Biochemist: The target is a type II toxin-antitoxin system PemK/MazF family toxin from Hyphomicrobiales. The site is mostly loops and strands, mixing prolines and greasy side chains with exposed backbone and charges. How does a small helical binder cover the grease while satisfying the polar groups?

The target sequence: MRLPENPGPGLVLCYAYLWKREFEAGLREGRKDRPAVVVLGRRDLGPTPVLYVAPVSHSPPAASHEAVEIPAIVKRHLGLDAQASFISATELNVFVWPGPDLRPIRRASATEAASVPCHWGYLPRGLFHSLKQAIEQNRQRGAAGVINR

The starting 63-residue minibinder: MDPAEREVLRRAEERLGGRLSSRDIRRLLFYFRYLGSMEAAIEKLAAAVETFRRMDPDYSIRR

Structure prediction before any mutation:
Amino acid sequence: MRLPENPGPGLVLCYAYLWKREFEAGLREGRKDRPAVVVLGRRDLGPTPVLYVAPVSHSPPAASHEAVEIPAIVKRHLGLDAQASFISATELNVFVWPGPDLRPIRRASATEAASVPCHWGYLPRGLFHSLKQAIEQNRQRGAAGVINR
Amino acid sequence: MDPAEREVLRRAEERLGGRLSSRDIRRLLFYFRYLGSMEAAIEKLAAAVETFRRMDPDYSIRR
Repeated sequence: MRLPENPGPGLVLCYAYLWKREFEAGLREGRKDRPAVVVLGRRDLGPTPVLYVAPVSHSPPAASHEAVEIPAIVKRHLGLDAQASFISATELNVFVWPGPDLRPIRRASATEAASVPCHWGYLPRGLFHSLKQAIEQNRQRGAAGVINR
Repeated sequence: MDPAEREVLRRAEERLGGRLSSRDIRRLLFYFRYLGSMEAAIEKLAAAVETFRRMDPDYSIRR
């Protein structure tokens, strides 16, 4: 699996995200690999970066402020699937880069496996700024959870 | 866990002065597979442990 050298805000990773509900049920690993968007990178805490990631799912939010929809054209550009997709704005996972929950974006043969990236690319700036605003608003409401990985 | 993984874990616990959490074991073994070197994996883990201990548990994204 190939890791990007300088992961940063807006990067879409393939990640074994652990939902808050899964964590509260006692799970230590995510049940499914999914796209996850880097929201914040902390490089001021020590020699390794710390990344905060928001999960992508096909489940629509219960309320419009709880997620940001990814437009179909953005999904095509990144190589994501065609199903309606939503970035949750109410929870994050945080981990030290690189981490054991990173996944390759596709299956590969043994000879190809090392070259497969763990990322699709970057969100457009406008979409990313909408996501950050939604997360900040939910954080101010006390409705943004963070799980350490 | 294979013999090489047991050895890198033993060396890491010696270096860090104690038993590793399950989370830190997962990190160590990931670094070992990724880097292919016991010493490089242990150095990476030590850096990650220090970094993680400094992390603000607050949900802030301002930093």

Structural biologist: Every structure and binding effect here is computed, from how a structure prediction model rates the interface, and none is measured. The binder presents its second and third helices and the tail beyond them. Residues are the binder's unless I assign them to the target.

Biochemist: Does predicted binding improve or suffer with the first edit, R54→K?

Structural biologist: Most likely neither. In helix 3, arginine lies against the target's L45 and hydrogen-bonds to its backbone. Lysine loses the bond but keeps the packing, so the bond seems dispensable. The starting design remains the current lead.

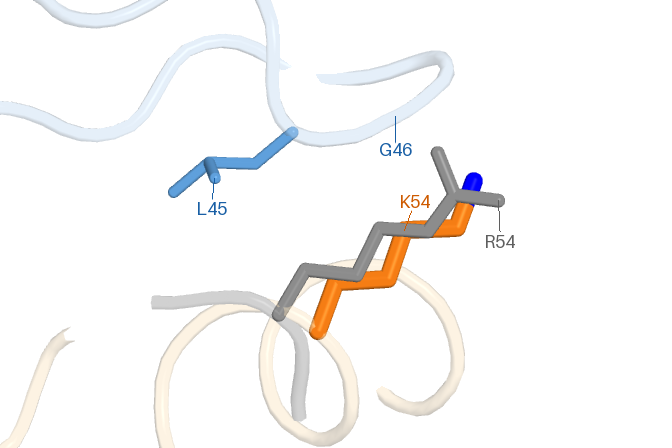
R54→K beside the target's L45 and G46, with the old side chain gray, the new one orange and target residues blue. Only one of the repeated predictions is pictured each time, with dashes for its possible hydrogen bonds; some don't hold up in repeat predictions, and the text doesn't count them.

Biochemist: How would you classify R62→G, in the tail?

Structural biologist: Neutral, by prediction. Neither residue holds a steady contact with the target. The pose shifts, trading some contacts for others, and the edit is not kept.

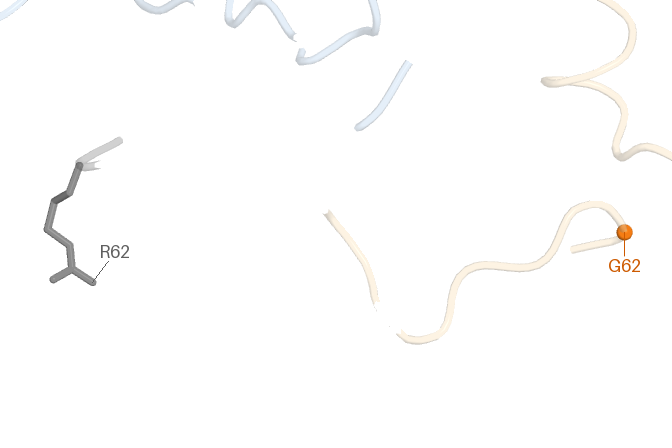
R62→G, with the old binder laid onto the new pose and no target residue near enough to draw.

Biochemist: Does F30→M leave binding unchanged?

Structural biologist: No, predicted binding goes down. From helix 2, the phenylalanine covers the target's M1, P98, G99 and P100. Methionine reaches only P98 and G99 of these, and the pose shifts. A broad ring probably suits that proline surface better than a flexible chain.

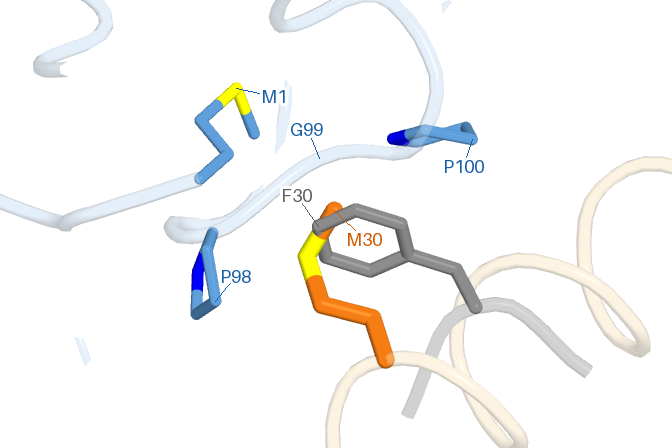
F30→M with the target's M1, P98, G99 and P100.

Biochemist: With Y31→Q and A47→S together, is the binder stronger or weaker than the current lead?

Structural biologist: Much weaker, as modelled. Glutamine keeps the tyrosine's hydrogen bond to the backbone of the target's P98 but stops packing against that proline. In helix 3, serine rests on the target's P47, which alanine only grazed. I suspect the missing ring, though the pair doesn't isolate it.

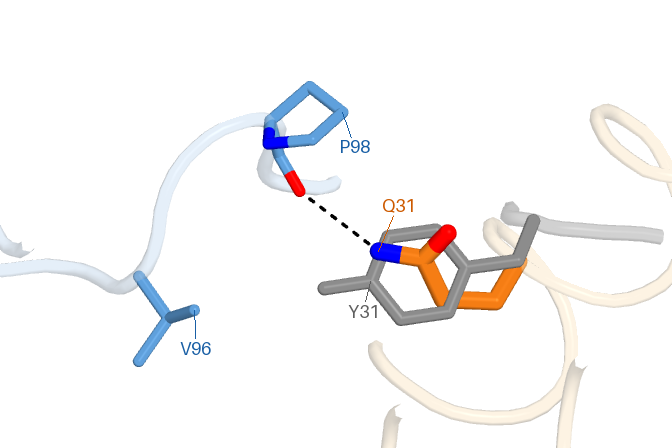
Y31→Q near the target's V96 and P98.

Biochemist: What would you expect from S22→D with I61→L?

Structural biologist: Probably no change in binding. In helix 2, aspartate gains a salt bridge to the target's R28, while in the tail, leucine loses isoleucine's contact with the target's I135. These may cancel, or both may matter little.

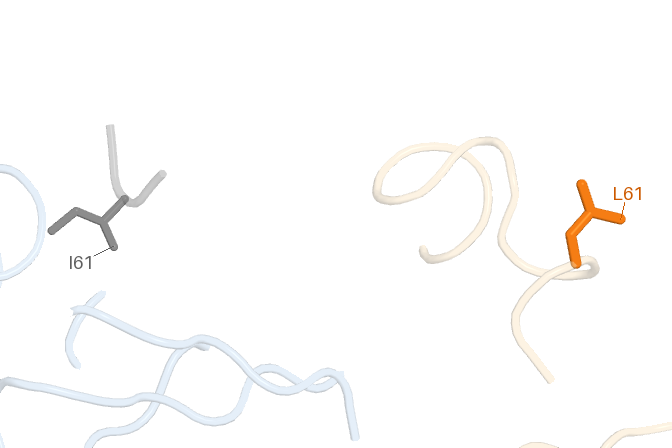
I61→L, with the old binder laid onto the new pose and no target residue within drawing range.

Biochemist: Does the variant with R54→I and S60→W fare worse or better against the target?

Structural biologist: Most likely neither. Serine scarcely reached the target, whereas tryptophan nestles among its Y52, L92, I135, R139, A144 and V146 and makes a backbone hydrogen bond to R139. Isoleucine, meanwhile, loses the bond to the target's L45 and most of the packing there. A gain could be masking a loss, but neither edit is kept.

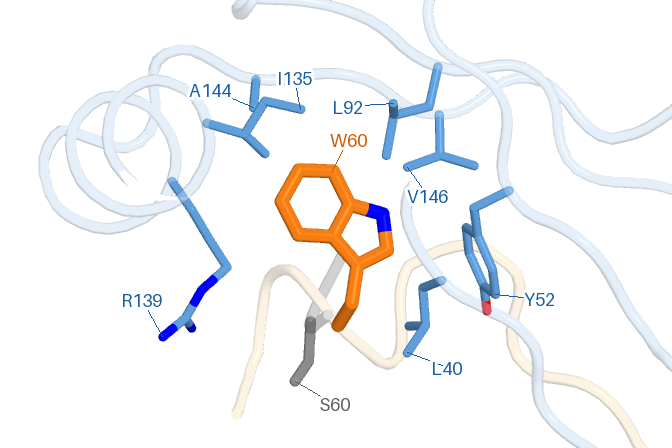
S60→W among the target's L40, Y52, L92, I135, R139, A144 and V146.

Biochemist: How do you class S22→I with F30→E?

Structural biologist: Strongly affinity-reducing, in the prediction. No reliable pose emerges, so I can't describe new contacts. S22 had no steady partner, which points suspicion at replacing the ring on the target's prolines with a charge.

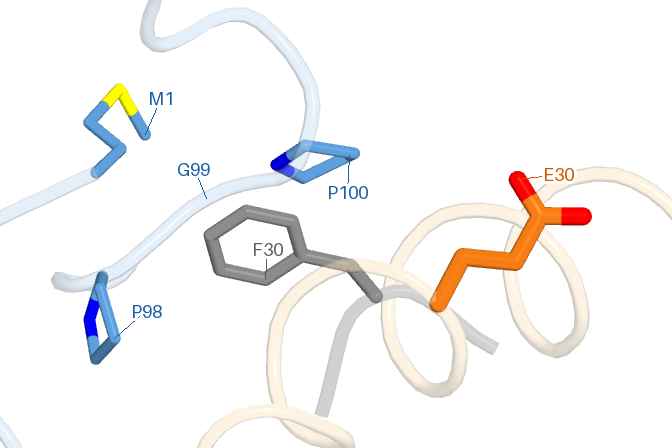
F30→E laid onto the earlier design's pose, by the target's M1, P98, G99 and P100.

Biochemist: Does F30→D alone leave binding as it is?

Structural biologist: No, computed binding falls steeply, again without a trustworthy pose. This time position 30 is solely responsible. A short carboxylate presumably can't cover the prolines, and would shed water with no positive partner to compensate.

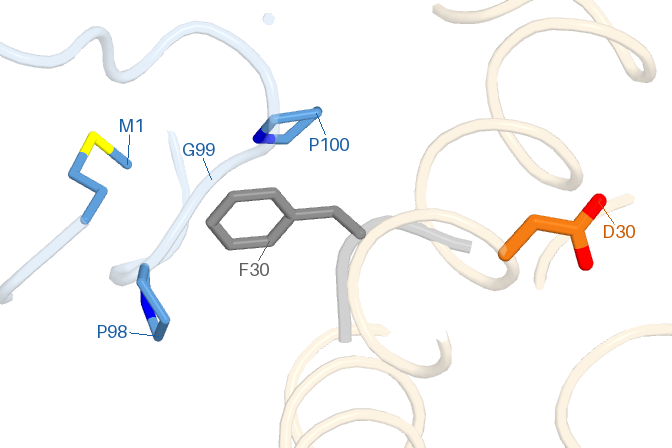
F30→D laid onto the earlier design's pose, near the target's M1 and P98 to P100.

Biochemist: Is Y31→R a stronger or weaker binder?

Structural biologist: Predicted to be far weaker, and it can't be placed with confidence. Tyrosine both packed on the target's P98 and bonded to its backbone. Arginine can donate hydrogen bonds, as glutamine did, so I infer that bonding ability is no substitute for the ring.

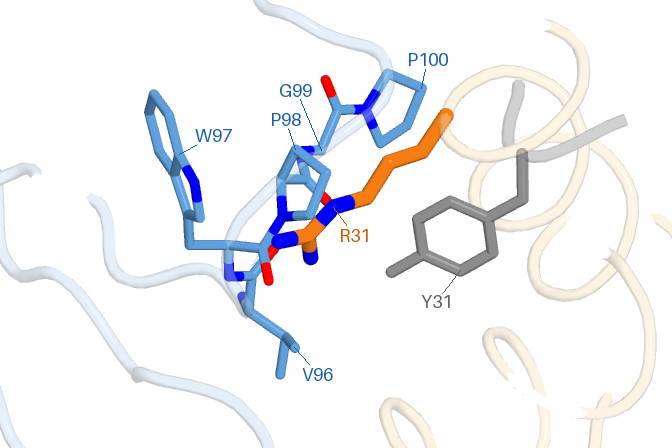
Y31→R laid onto the earlier design's pose, alongside the target's V96 to P100.

Biochemist: What should K44→Q do, if anything?

Structural biologist: I expect it to strengthen binding. This helix 3 lysine only brushed the target's P98, and glutamine brushes its T48, W97 and P98. Elsewhere, R27, E50 and T51 gain packing on the target's P100, P47 and G46, respectively. Those contacts also appeared in a neutral round, so they don't explain the gain; removing a charge beside nonpolar residues might. This becomes the current lead.

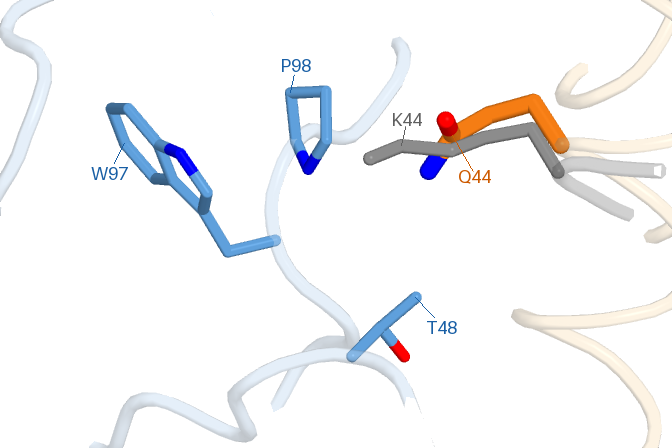
K44→Q near the target's T48, W97 and P98.

Biochemist: On that background, which way does predicted binding go with T51→L and R62→L?

Structural biologist: It most likely gets much worse. In helix 3, threonine packs on the target's G46 and V96 and hydrogen-bonds to its T48, backbone included. Leucine has no hydroxyl and packs on the target's L45 and V50 instead. The pose shifts, and Y31 loses the target's P98. L62 merely skims the target's E136, so position 51 is the likelier cause.

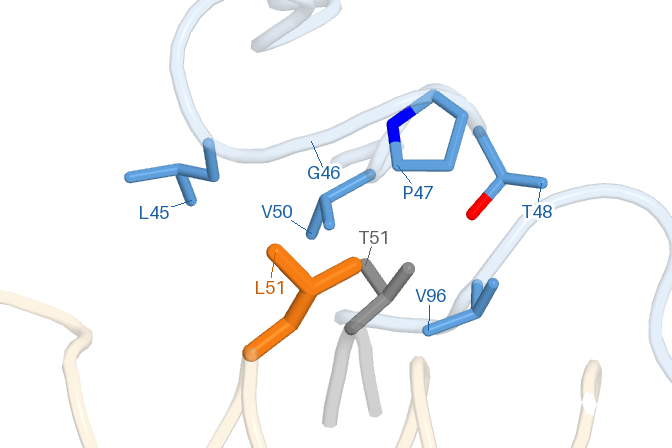
T51→L with the target's L45 to T48, V50 and V96.

Biochemist: How would you classify E50→R with M55→Q?

Structural biologist: Affinity-reducing, as computed. Arginine loosens the glutamate's packing on the target's P47. Just past helix 3, methionine lay on the target's V50, V94 and N148; glutamine lies on its L45, V50 and V94, putting a polar amide on grease. T51 also loses its bond to the backbone of the target's T48. Either edit could be responsible.

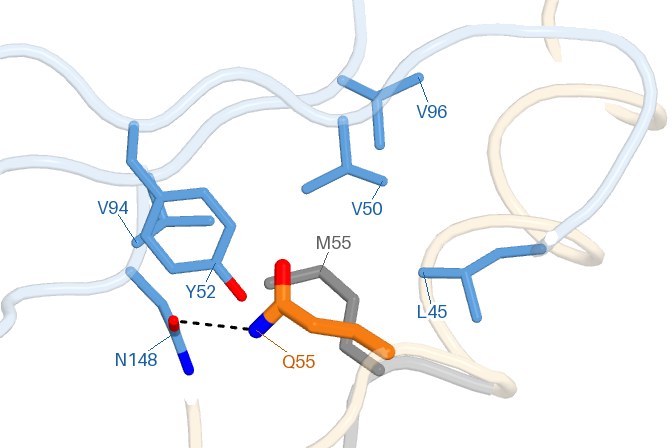
M55→Q among the target's L45, V50, Y52, V94, V96 and N148.

Biochemist: Is binding unchanged by R26→G and Y34→T?

Structural biologist: No, it is predicted to drop sharply. In helix 2, R26 forms salt bridges with the target's E29 and D101 and packs on its P100. Glycine gives up nearly all of that and may destabilize the helix, and the pose shifts. Threonine keeps the tyrosine's contact with the target's L3, so I lean toward the lost arginine as the cause.

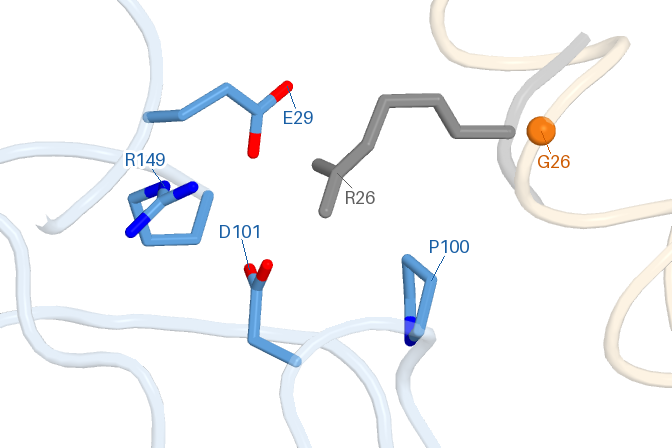
R26→G near the target's E29, P100, D101 and R149.

Biochemist: Is Y34→Q with M55→L stronger or weaker than the current lead?

Structural biologist: Stronger, by prediction. Glutamine only lightly touches the target's M1 and L3, so firm packing at 34 looks unnecessary. Leucine trades the target's N148 for L45 while keeping V50 and V94, and T51 also gains the target's L45. Glutamine at 55 reached the same residues, so leucine's nonpolar character may be what helps, though the credit can't be divided. Both edits join K44→Q in the current lead.

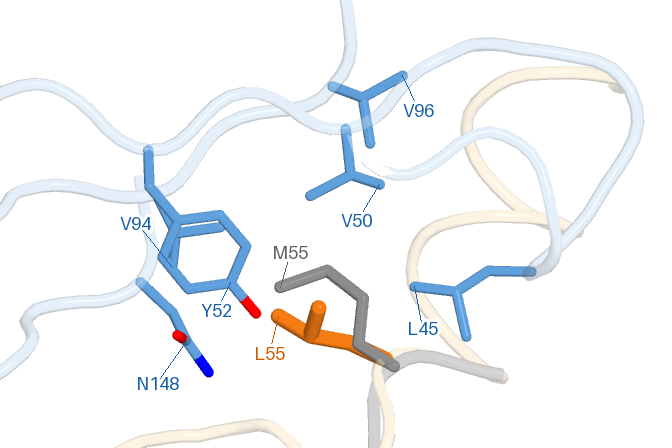
M55→L among the target's L45, V50, Y52, V94, V96 and N148.

Biochemist: What do you expect of F30→I with R63→D?

Structural biologist: Probably much weaker binding. Isoleucine retains only the target's P98 from the ring's footprint, the pose shifts, and R26 loses its bridge to the target's D101. Position 63 has no steady contact either way. As with methionine, being hydrophobic seems insufficient at 30.

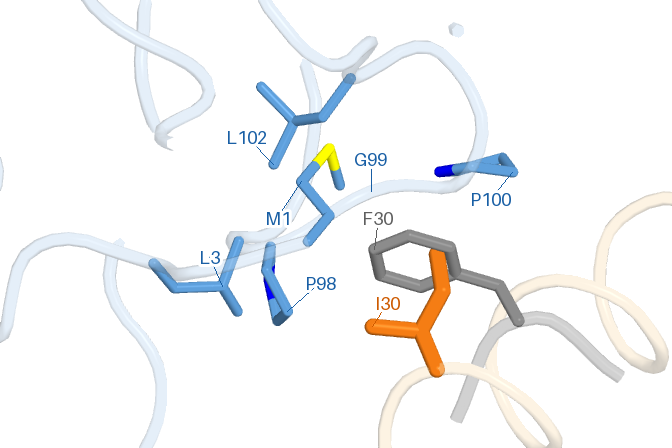
F30→I with the target's M1, L3, P98 to P100 and L102.

Biochemist: Is the A47→W variant predicted to hold the target worse or better?

Structural biologist: Far worse, most likely. Both side chains sit on the target's P47, but with tryptophan, E50 loses that proline and T51 loses the target's G46. The bulk probably keeps helix 3 from seating closely against this loop.

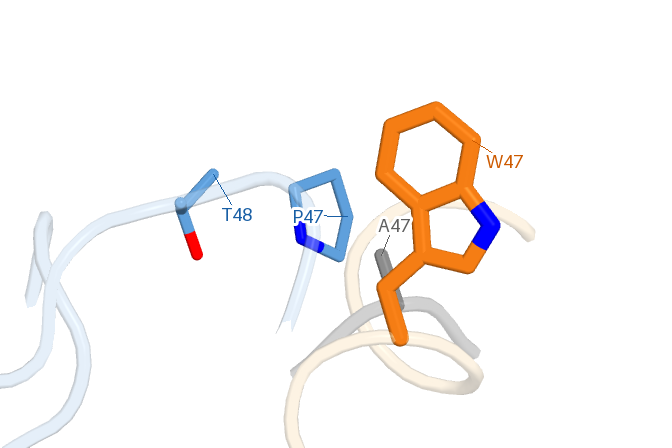
A47→W beside the target's P47 and T48.

Biochemist: How do you class R54→I on its own?

Structural biologist: Affinity-reducing, in the model. Isoleucine still packs on the target's L45, but T51 loses that contact and R23 loses its bond to the backbone of the target's N148. Since lysine was tolerated, length or positive charge may matter here. The earlier neutral pairing with S60→W could have hidden this cost, though the background differed.

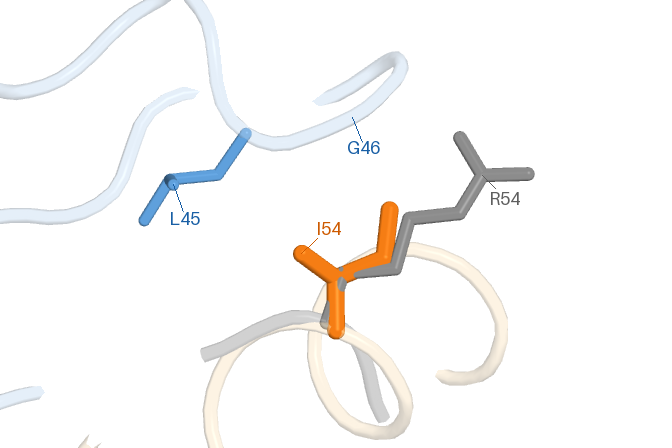
R54→I beside the target's L45 and G46.

Biochemist: Do R62→H and R63→I leave binding unchanged?

Structural biologist: Yes, essentially, as predicted. Histidine drops the contact that R62 now makes with the target's G142, while isoleucine gives the previously unengaged position 63 packing on the target's V39, K132 and I135. Again, extra tail contacts bring no net gain.

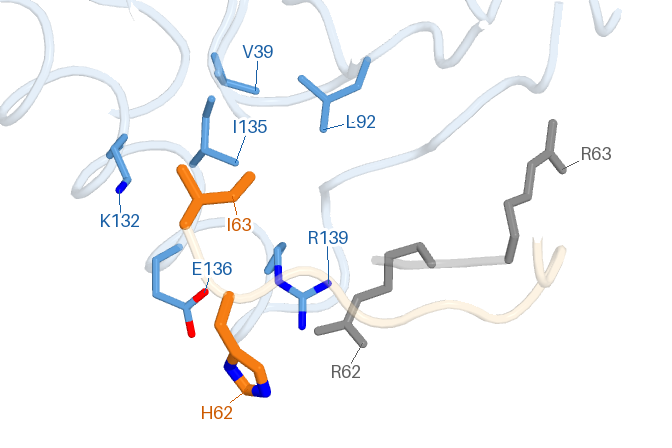
R63→I and R62→H, with the old binder laid onto the new pose, near the target's V39, L92, K132, I135, E136 and R139.

Biochemist: Is L55→W stronger or weaker?

Structural biologist: Weaker, as modelled. Tryptophan keeps the target's L45 and V94 but exchanges its V50 for N148, and T51 loses the target's L45. The indole is probably too large to sit where leucine does.

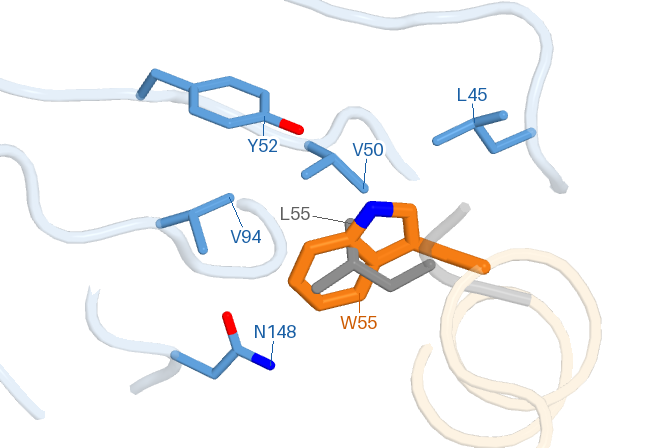
L55→W among the target's L45, V50, Y52, V94 and N148.

Biochemist: Which design comes out best overall?

Structural biologist: The one carrying Y34→Q, K44→Q and M55→L. It is predicted to bind far better than the start, with a confidently modelled interface.

Its sequence: MDPAEREVLRRAEERLGGRLSSRDIRRLLFYFRQLGSMEAAIEQLAAAVETFRRLDPDYSIRR

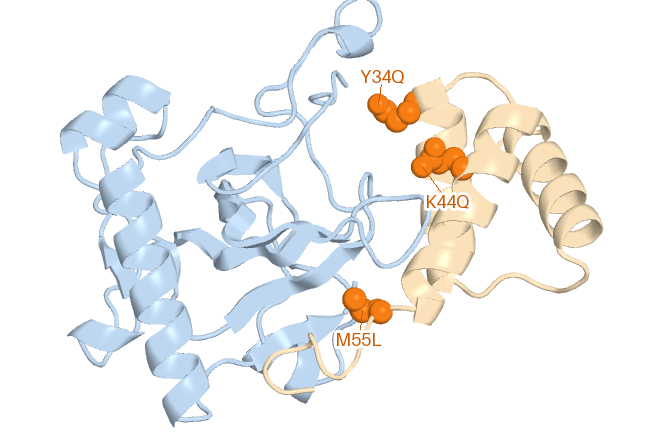
The whole final complex, with the target pale blue, the binder pale orange and side chains that differ from the start as orange spheres.

Biochemist: So what does this target want from a binder?

Structural biologist: The predictions favor aromatic rings at 30 and 31 against the target's P98 to P100 loop, with Y31 also bonding to its backbone. Around them, R26 pairs with the target's E29 and D101, while R23 and R27 bond to its backbone at N148 and R149, although those two are never varied.

Along helix 3 and just beyond, they favor a small residue at 47, a hydrogen-bonding threonine at 51, a long basic side chain at 54, and a medium-sized hydrophobe at 55 on the target's L45, V50 and V94. The unedited F52 packs on the target's V96 and N148. Glutamine suits the margins at 44 and apparently 34, though the evidence for 26, 34, 51 and leucine at 55 comes from paired edits.

They disfavor charged or aliphatic replacements for F30, losing the ring at 31, and tryptophan at 47 or 55. The tail appears tolerant, but adding contacts there never yields a net predicted improvement.